Reading a minibinder interface with PqqD, swap by swap

This site poses a mixed chemical problem: lysines and arginines, which favor acidic partners, sit beside hydrophobic side chains, which favor being covered. The target is coenzyme PQQ synthesis protein D from the Bacteroidota/Chlorobiota group, and the binder is a 92-residue minibinder.

Target sequence: MAKSFKERKKILKSANTLELTPIKIYADDKNDNNLITVRVPKFRNKFAVKYISPKLKSDHFKIKLDEFGSAVWININGKTKVEKIIKDVKNKFGDELLQEEERITKFIFQLYSQGFISFKELN

Starting binder: MTLLEALEEAVVRFFEEGEITEEELDILLLVVQMSINSGKFDLEKFDTESFLKLFDNNPFIESIFSVEEAVRLLERFKDEILEAVREFERRQ

Every structure and outcome here is a computer prediction, with nothing measured at the bench. At the outset, binder helices 1 and 2 lie against target K42 to N45 and I52 to F61, while a binder loop around position 60 reaches toward target I63 and F107. Each step is compared with the template, meaning the best design so far, and all swaps are in the binder.

After E22->Y + L29->M, predicted affinity is far lower. In the template, E22 forms a salt bridge with target K42 and a hydrogen bond to the target K57 backbone, while L29 rests on target F43. Tyrosine cannot supply that charge, but the variant has no reliable placement, so its contacts cannot be read.

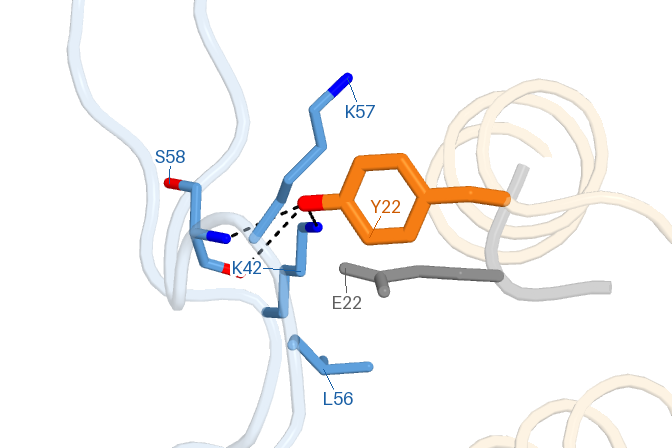
E22->Y near target K42, L56, K57 and S58, with the old side chain in gray, the new one in orange and target residues in blue. In every panel, a dashed line is a polar contact in that particular model; the text goes by what most predictions agree on, which may be fewer bonds.

Take F15->E + E22->M. The pair badly hurts predicted binding. F15 gives up its contact with target L56, neither new side chain finds a steady partner, and the binder shifts, with its E8 now pairing with target K42. Putting charge against a leucine while removing it beside a lysine plausibly mismatches both spots.

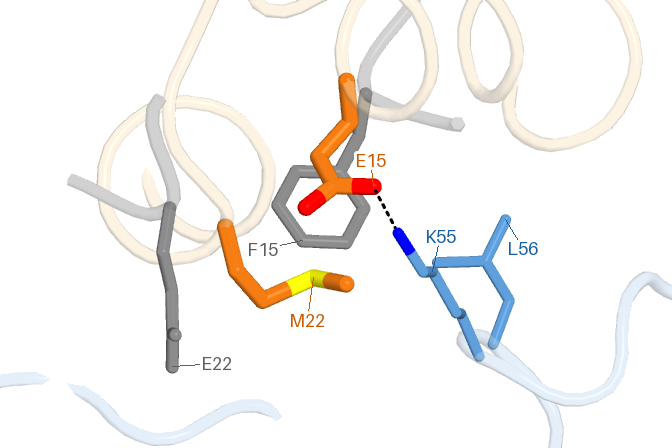
F15->E + E22->M near target K55 and L56, with the old binder overlaid on the new pose.

Checked in silico, E22->A + E23->S looks like a major downgrade. The binder can no longer be placed with confidence. E23 has no stable target contact to lose, so suspicion falls on the missing E22 carboxylate.

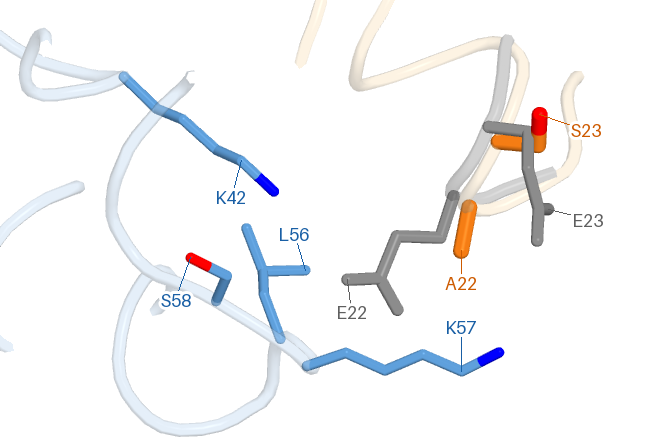
E22->A + E23->S, overlaid on the earlier pose beside target K42, L56, K57 and S58.

The variant E9->R + E22->N gives a large predicted affinity loss. Arginine loses E9's hydrogen bond to target N45. N22 still touches target K57, but without the backbone hydrogen bond or the K42 salt bridge. Both swaps make the binder more positive, which probably suits this basic surface poorly.

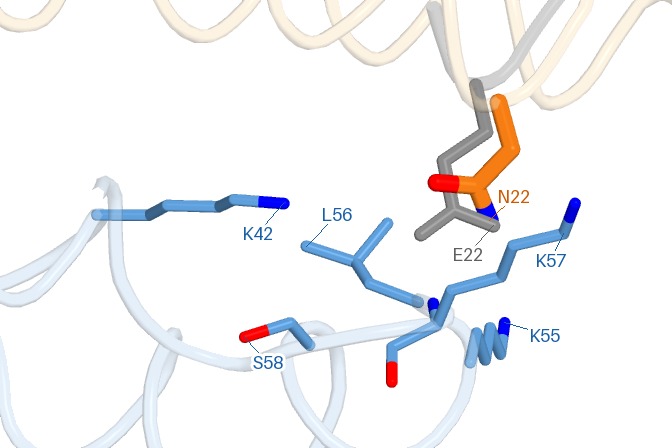
E22->N among target K42, L56, K57 and S58.

Relative to the template, E8->V + L25->I greatly weakens the modelled association. E8 normally bridges to target R44 and hydrogen bonds to the backbone of R44 and N45, which valine's side chain cannot do. L25 lies against target L56. With no trustworthy pose for the variant, the blame cannot be divided.

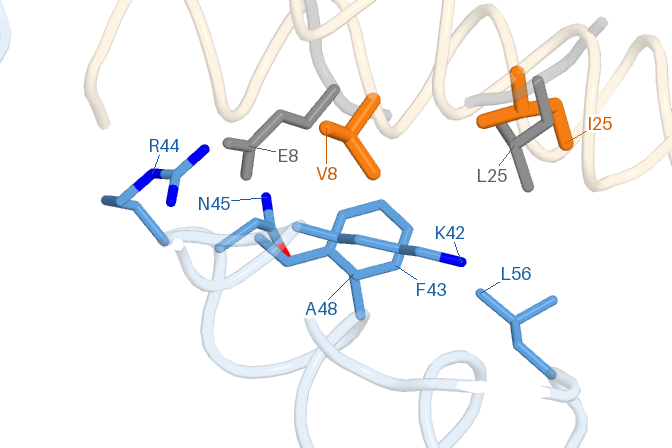
E8->V + L25->I, overlaid on the earlier pose near target F43, R44, N45 and L56.

With P59->E + I61->F, predicted affinity is higher. E59 trades proline's contact with target F107 for a salt bridge to target R103. Where I61 has no steady partner, binder F61 nestles among target I63, L65, F107, L111 and F116. Binder F60 leaves L111 and F116 for target F68, and its backbone bonds to target D66. The larger ring seems to fill a hydrophobic pocket and reseat the loop. Both swaps enter the template.

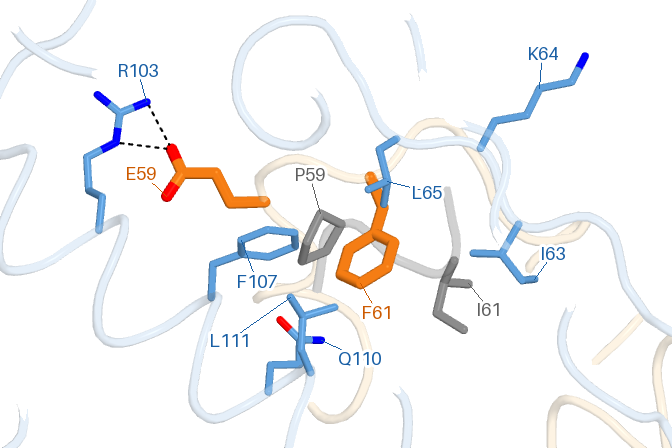
P59->E + I61->F near target I63, L65, R103, F107 and L111, with the old binder overlaid on the new pose.

Consider E5->L + L29->V. It sharply hurts predicted binding. L5 keeps touching target N45 but loses the hydrogen bond there and the contact with target R44. The shorter V29 retains target F61 but lets go of target F43. Binder E8 also loses its R44 salt bridge, suggesting that helix 1 loosens.

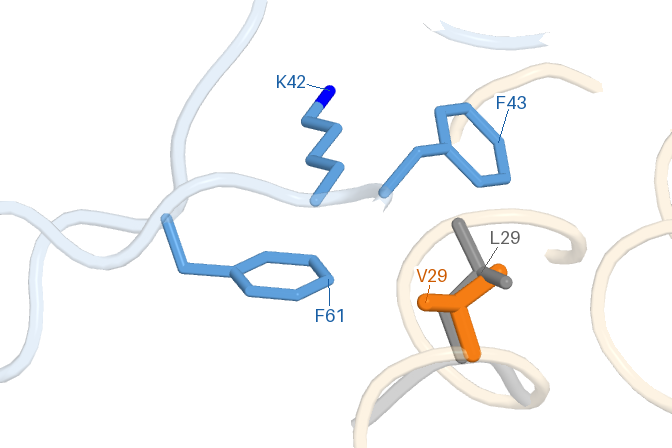
L29->V beside target K42, F43 and F61.

In silico, E22->A + L30->F comes out as a steep downgrade. F30 meets the same target residues as leucine, F61 and I63. A22 only grazes target L56, with no link to target K42 or K57, so the lost glutamate is the likelier cause.

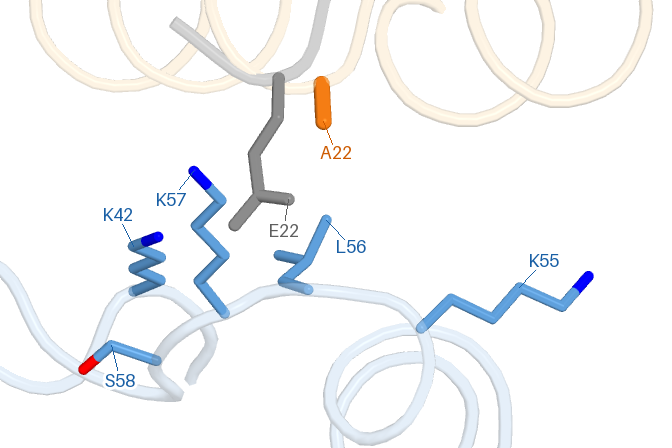
E22->A near target K42, L56, K57 and S58.

For L4->A + F61->I, the prediction is an affinity loss. Binder position 4 only brushes target R44 either way. I61 skims target I63, K64 and L65 and no longer reaches F107, L111 or F116. Since E59 is still present, this suggests the ring matters in its own right.

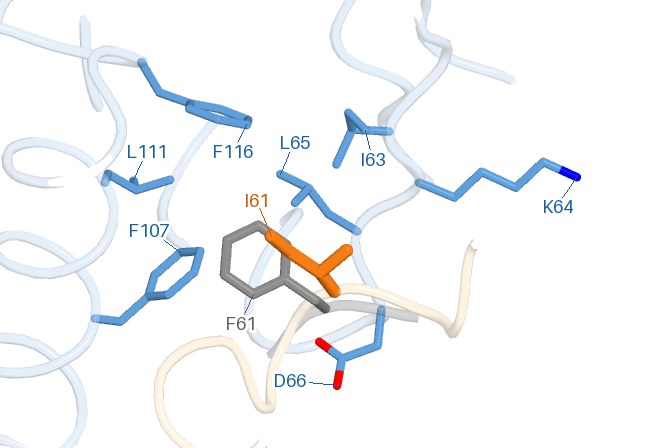
F61->I near target I63, L65, F107, L111 and F116.

Against the template, V12->A + M34->F strengthens the modelled association. A12 still meets target F43 and I52, and F34 keeps methionine's contact and backbone hydrogen bond with target Q114. The gains lie elsewhere: binder E22 bonds to the target S58 backbone, L25 reaches target F43, and L29 reaches target K42, although E9 leaves target N45. A smaller residue at 12 may let the helices settle closer, but neither swap is tested alone. Both are carried forward.

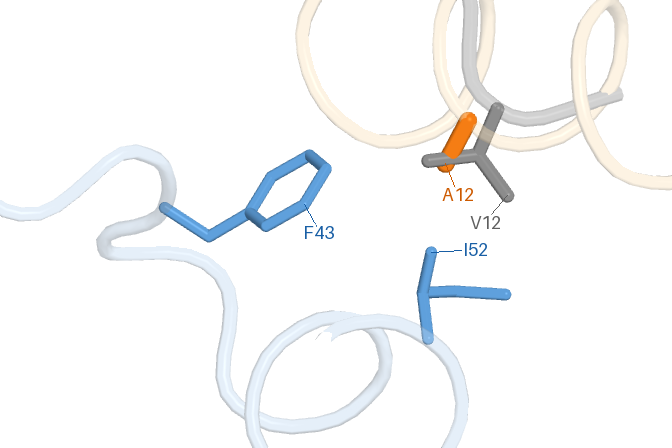
V12->A against target F43 and I52.

After L4->Y + E62->F, expected affinity is much lower. Y4 makes fuller contact with target R44, yet binder E8 loses its salt bridge to that arginine. F62 loses touch with the target, whereas E62 lies against target K64 and D66 and pairs backbone to backbone with K64. Either disturbance could be responsible.

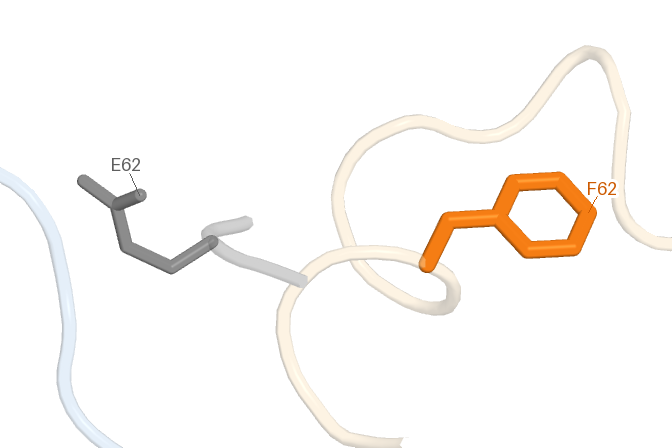
E62->F, with the old binder overlaid on the new pose and no target residue close enough to draw.

Now take L29->V + F60->G. It leaves predicted binding about the same, and the template stays. V29 holds target F43 and F61 but drops K42. Glycine gives up the ring's contacts, including target F68, L97, I104 and F107, yet keeps the backbone pairing with target D66. The main chain may be what counts at 60. Valine's tolerance here also points toward E5->L in the earlier loss, though the template differs.

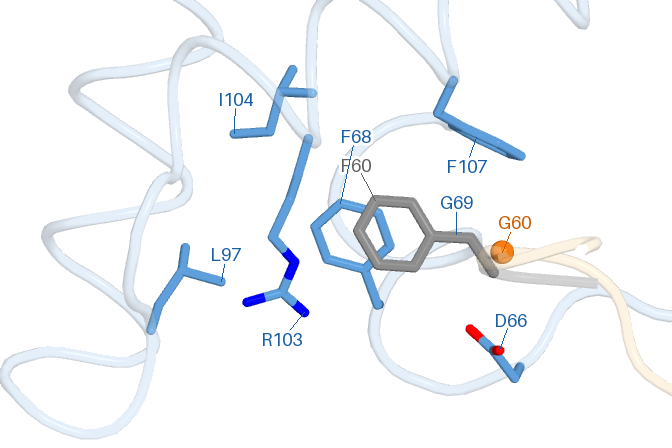
F60->G near target D66, F68, L97, I104 and F107.

Modelled together, E22->D + S38->Y look like a big downgrade. Position 38 stays at the fringe of target Q114. D22 keeps the charge but is one carbon shorter, and it loses the target K42 salt bridge and the bonds to the K57 and S58 backbone. Reach appears to matter along with charge.

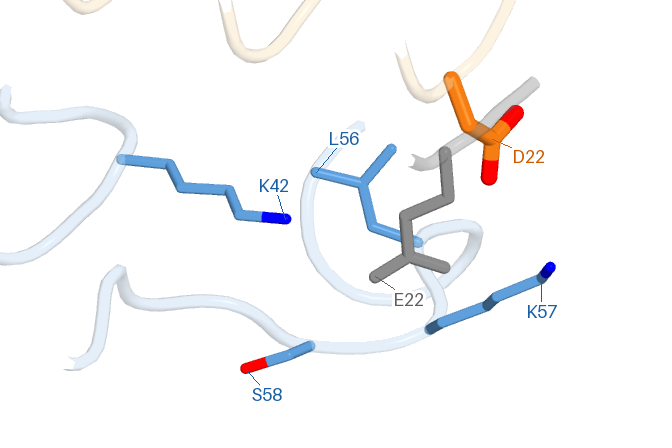
E22->D near target K42, L56, K57 and S58.

The variant M1->T + F34->N brings a heavy loss in predicted affinity. Binder M1 has only a glancing contact with target N45, which threonine drops. N34 hardly meets target Q114 and lacks the backbone hydrogen bond that both methionine and phenylalanine keep. A bulky nonpolar side chain may be what seats this end of helix 2.

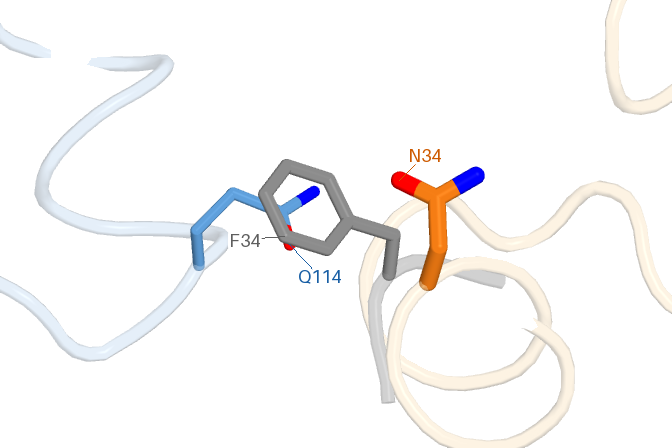
F34->N beside target Q114.

Compared with the template, E59->P + F61->I weakens the predicted association. Restoring the starting loop removes the target R103 salt bridge and leaves I61 without a steady partner. Binder F60 returns to target L65 and F116 and loses its backbone bond to target D66, supporting the idea that the earlier pair organizes this loop.

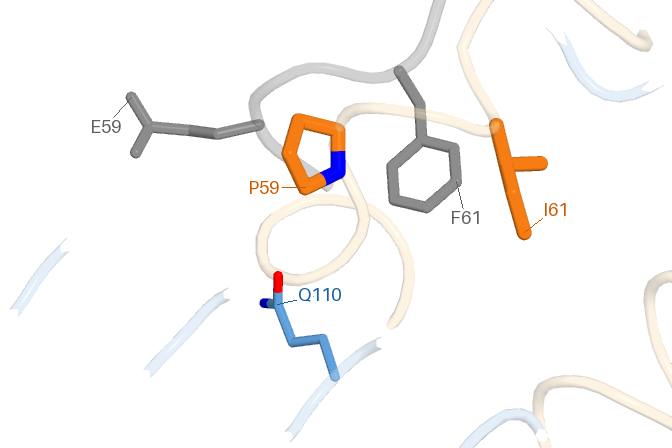
E59->P + F61->I near target Q110, with the old binder overlaid on the new pose.

After F60->G + E62->K, computed affinity is about the same, so neither swap is kept. G60 again sheds the ring contacts while bonding to target D66. K62 reverses the charge but preserves the backbone pairing with target K64 and also touches target L65. Main-chain hydrogen bonds need no particular charge, which may explain the tolerance.

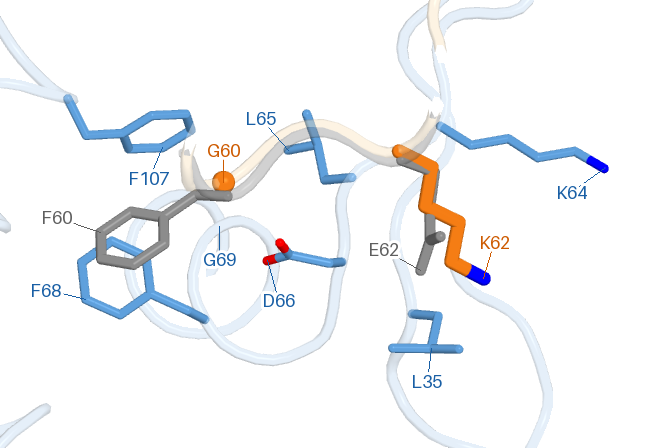
F60->G + E62->K near target K64, L65, D66, F68 and F107.

Consider D26->A + F61->Y. It hurts predicted binding severely. A26 still touches target F61 but loses the salt bridge to target K42. Binder Y61 leaves the hydrophobic pocket and hydrogen bonds to target Q114, while binder F60 loses its pairing with target D66. Burying a hydroxyl is probably costly, though the lost acid could contribute as well.

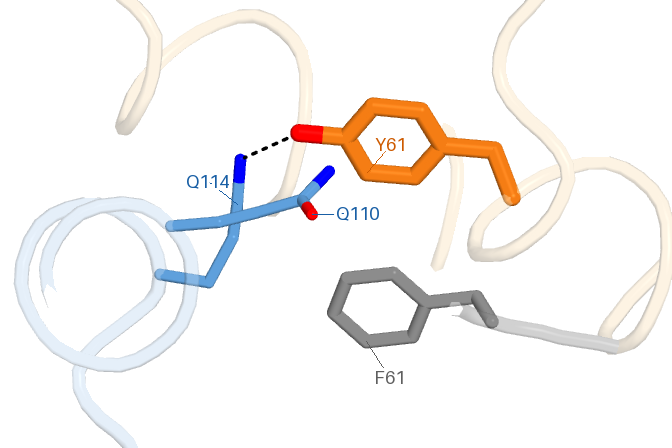
F61->Y near target Q110 and Q114, with the old binder overlaid on the new pose.

Checked in silico, E16->D + E59->K looks like a downgrade. D16 preserves the salt bridge to target K55 and the contact with target I52. K59 has no steady partner, and likely repulsion from target R103, formerly paired with E59, makes it the stronger suspect.

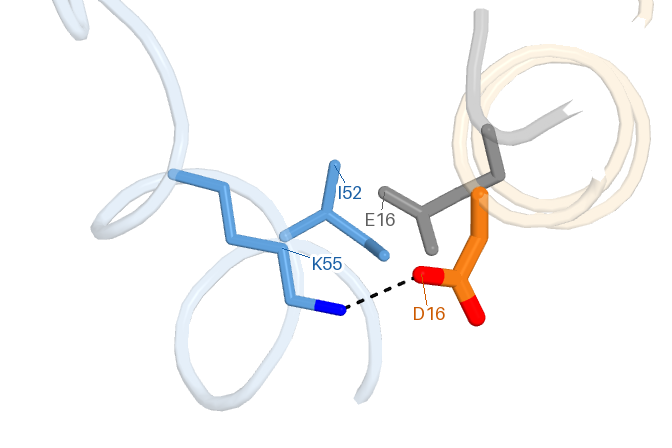
E16->D beside target I52 and K55.

The best design overall is the template carrying V12->A + M34->F + P59->E + I61->F. It is predicted to bind better than the starting design, with a confidently modelled interface.

Final binder: MTLLEALEEAVARFFEEGEITEEELDILLLVVQFSINSGKFDLEKFDTESFLKLFDNNEFFESIFSVEEAVRLLERFKDEILEAVREFERRQ

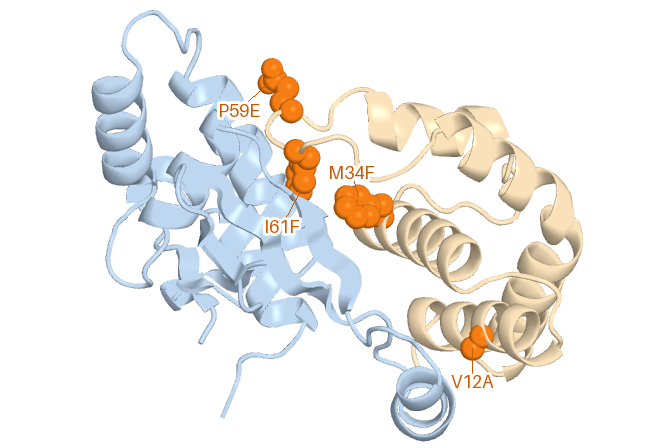
The final complex, with the target in pale blue, the binder in pale orange and side chains that differ from the start as orange spheres.

So what does this target want? Since every swap comes paired, assignments to single positions are inferences, but the predictions favor acids facing its basic residues: binder E8 at target R44, E22 and D26 at target K42, an acid at 16 for target K55, and E59 at target R103. Binder E22 has the strongest case, as every variant replacing it fares far worse, even with aspartate. Binder E5 also looks worth keeping beside target R44 and N45.

Between the charges, the predictions favor nonpolar side chains: alanine at binder 12, with F15, L25 and L29 covering target F43, I52 and L56, and a bulky residue at 34 against target Q114. The loop does best with phenylalanine at 61 in the pocket lined by target I63, L65, F107, L111 and F116, flanked by backbone hydrogen bonds from binder 60 and 62. Glycine at 60 and lysine at 62 are tolerated. Avoid shortening or neutralizing E22, putting positive charge at 59, a small polar residue at 34, isoleucine or tyrosine at 61, and swaps that break the loop's backbone pairing.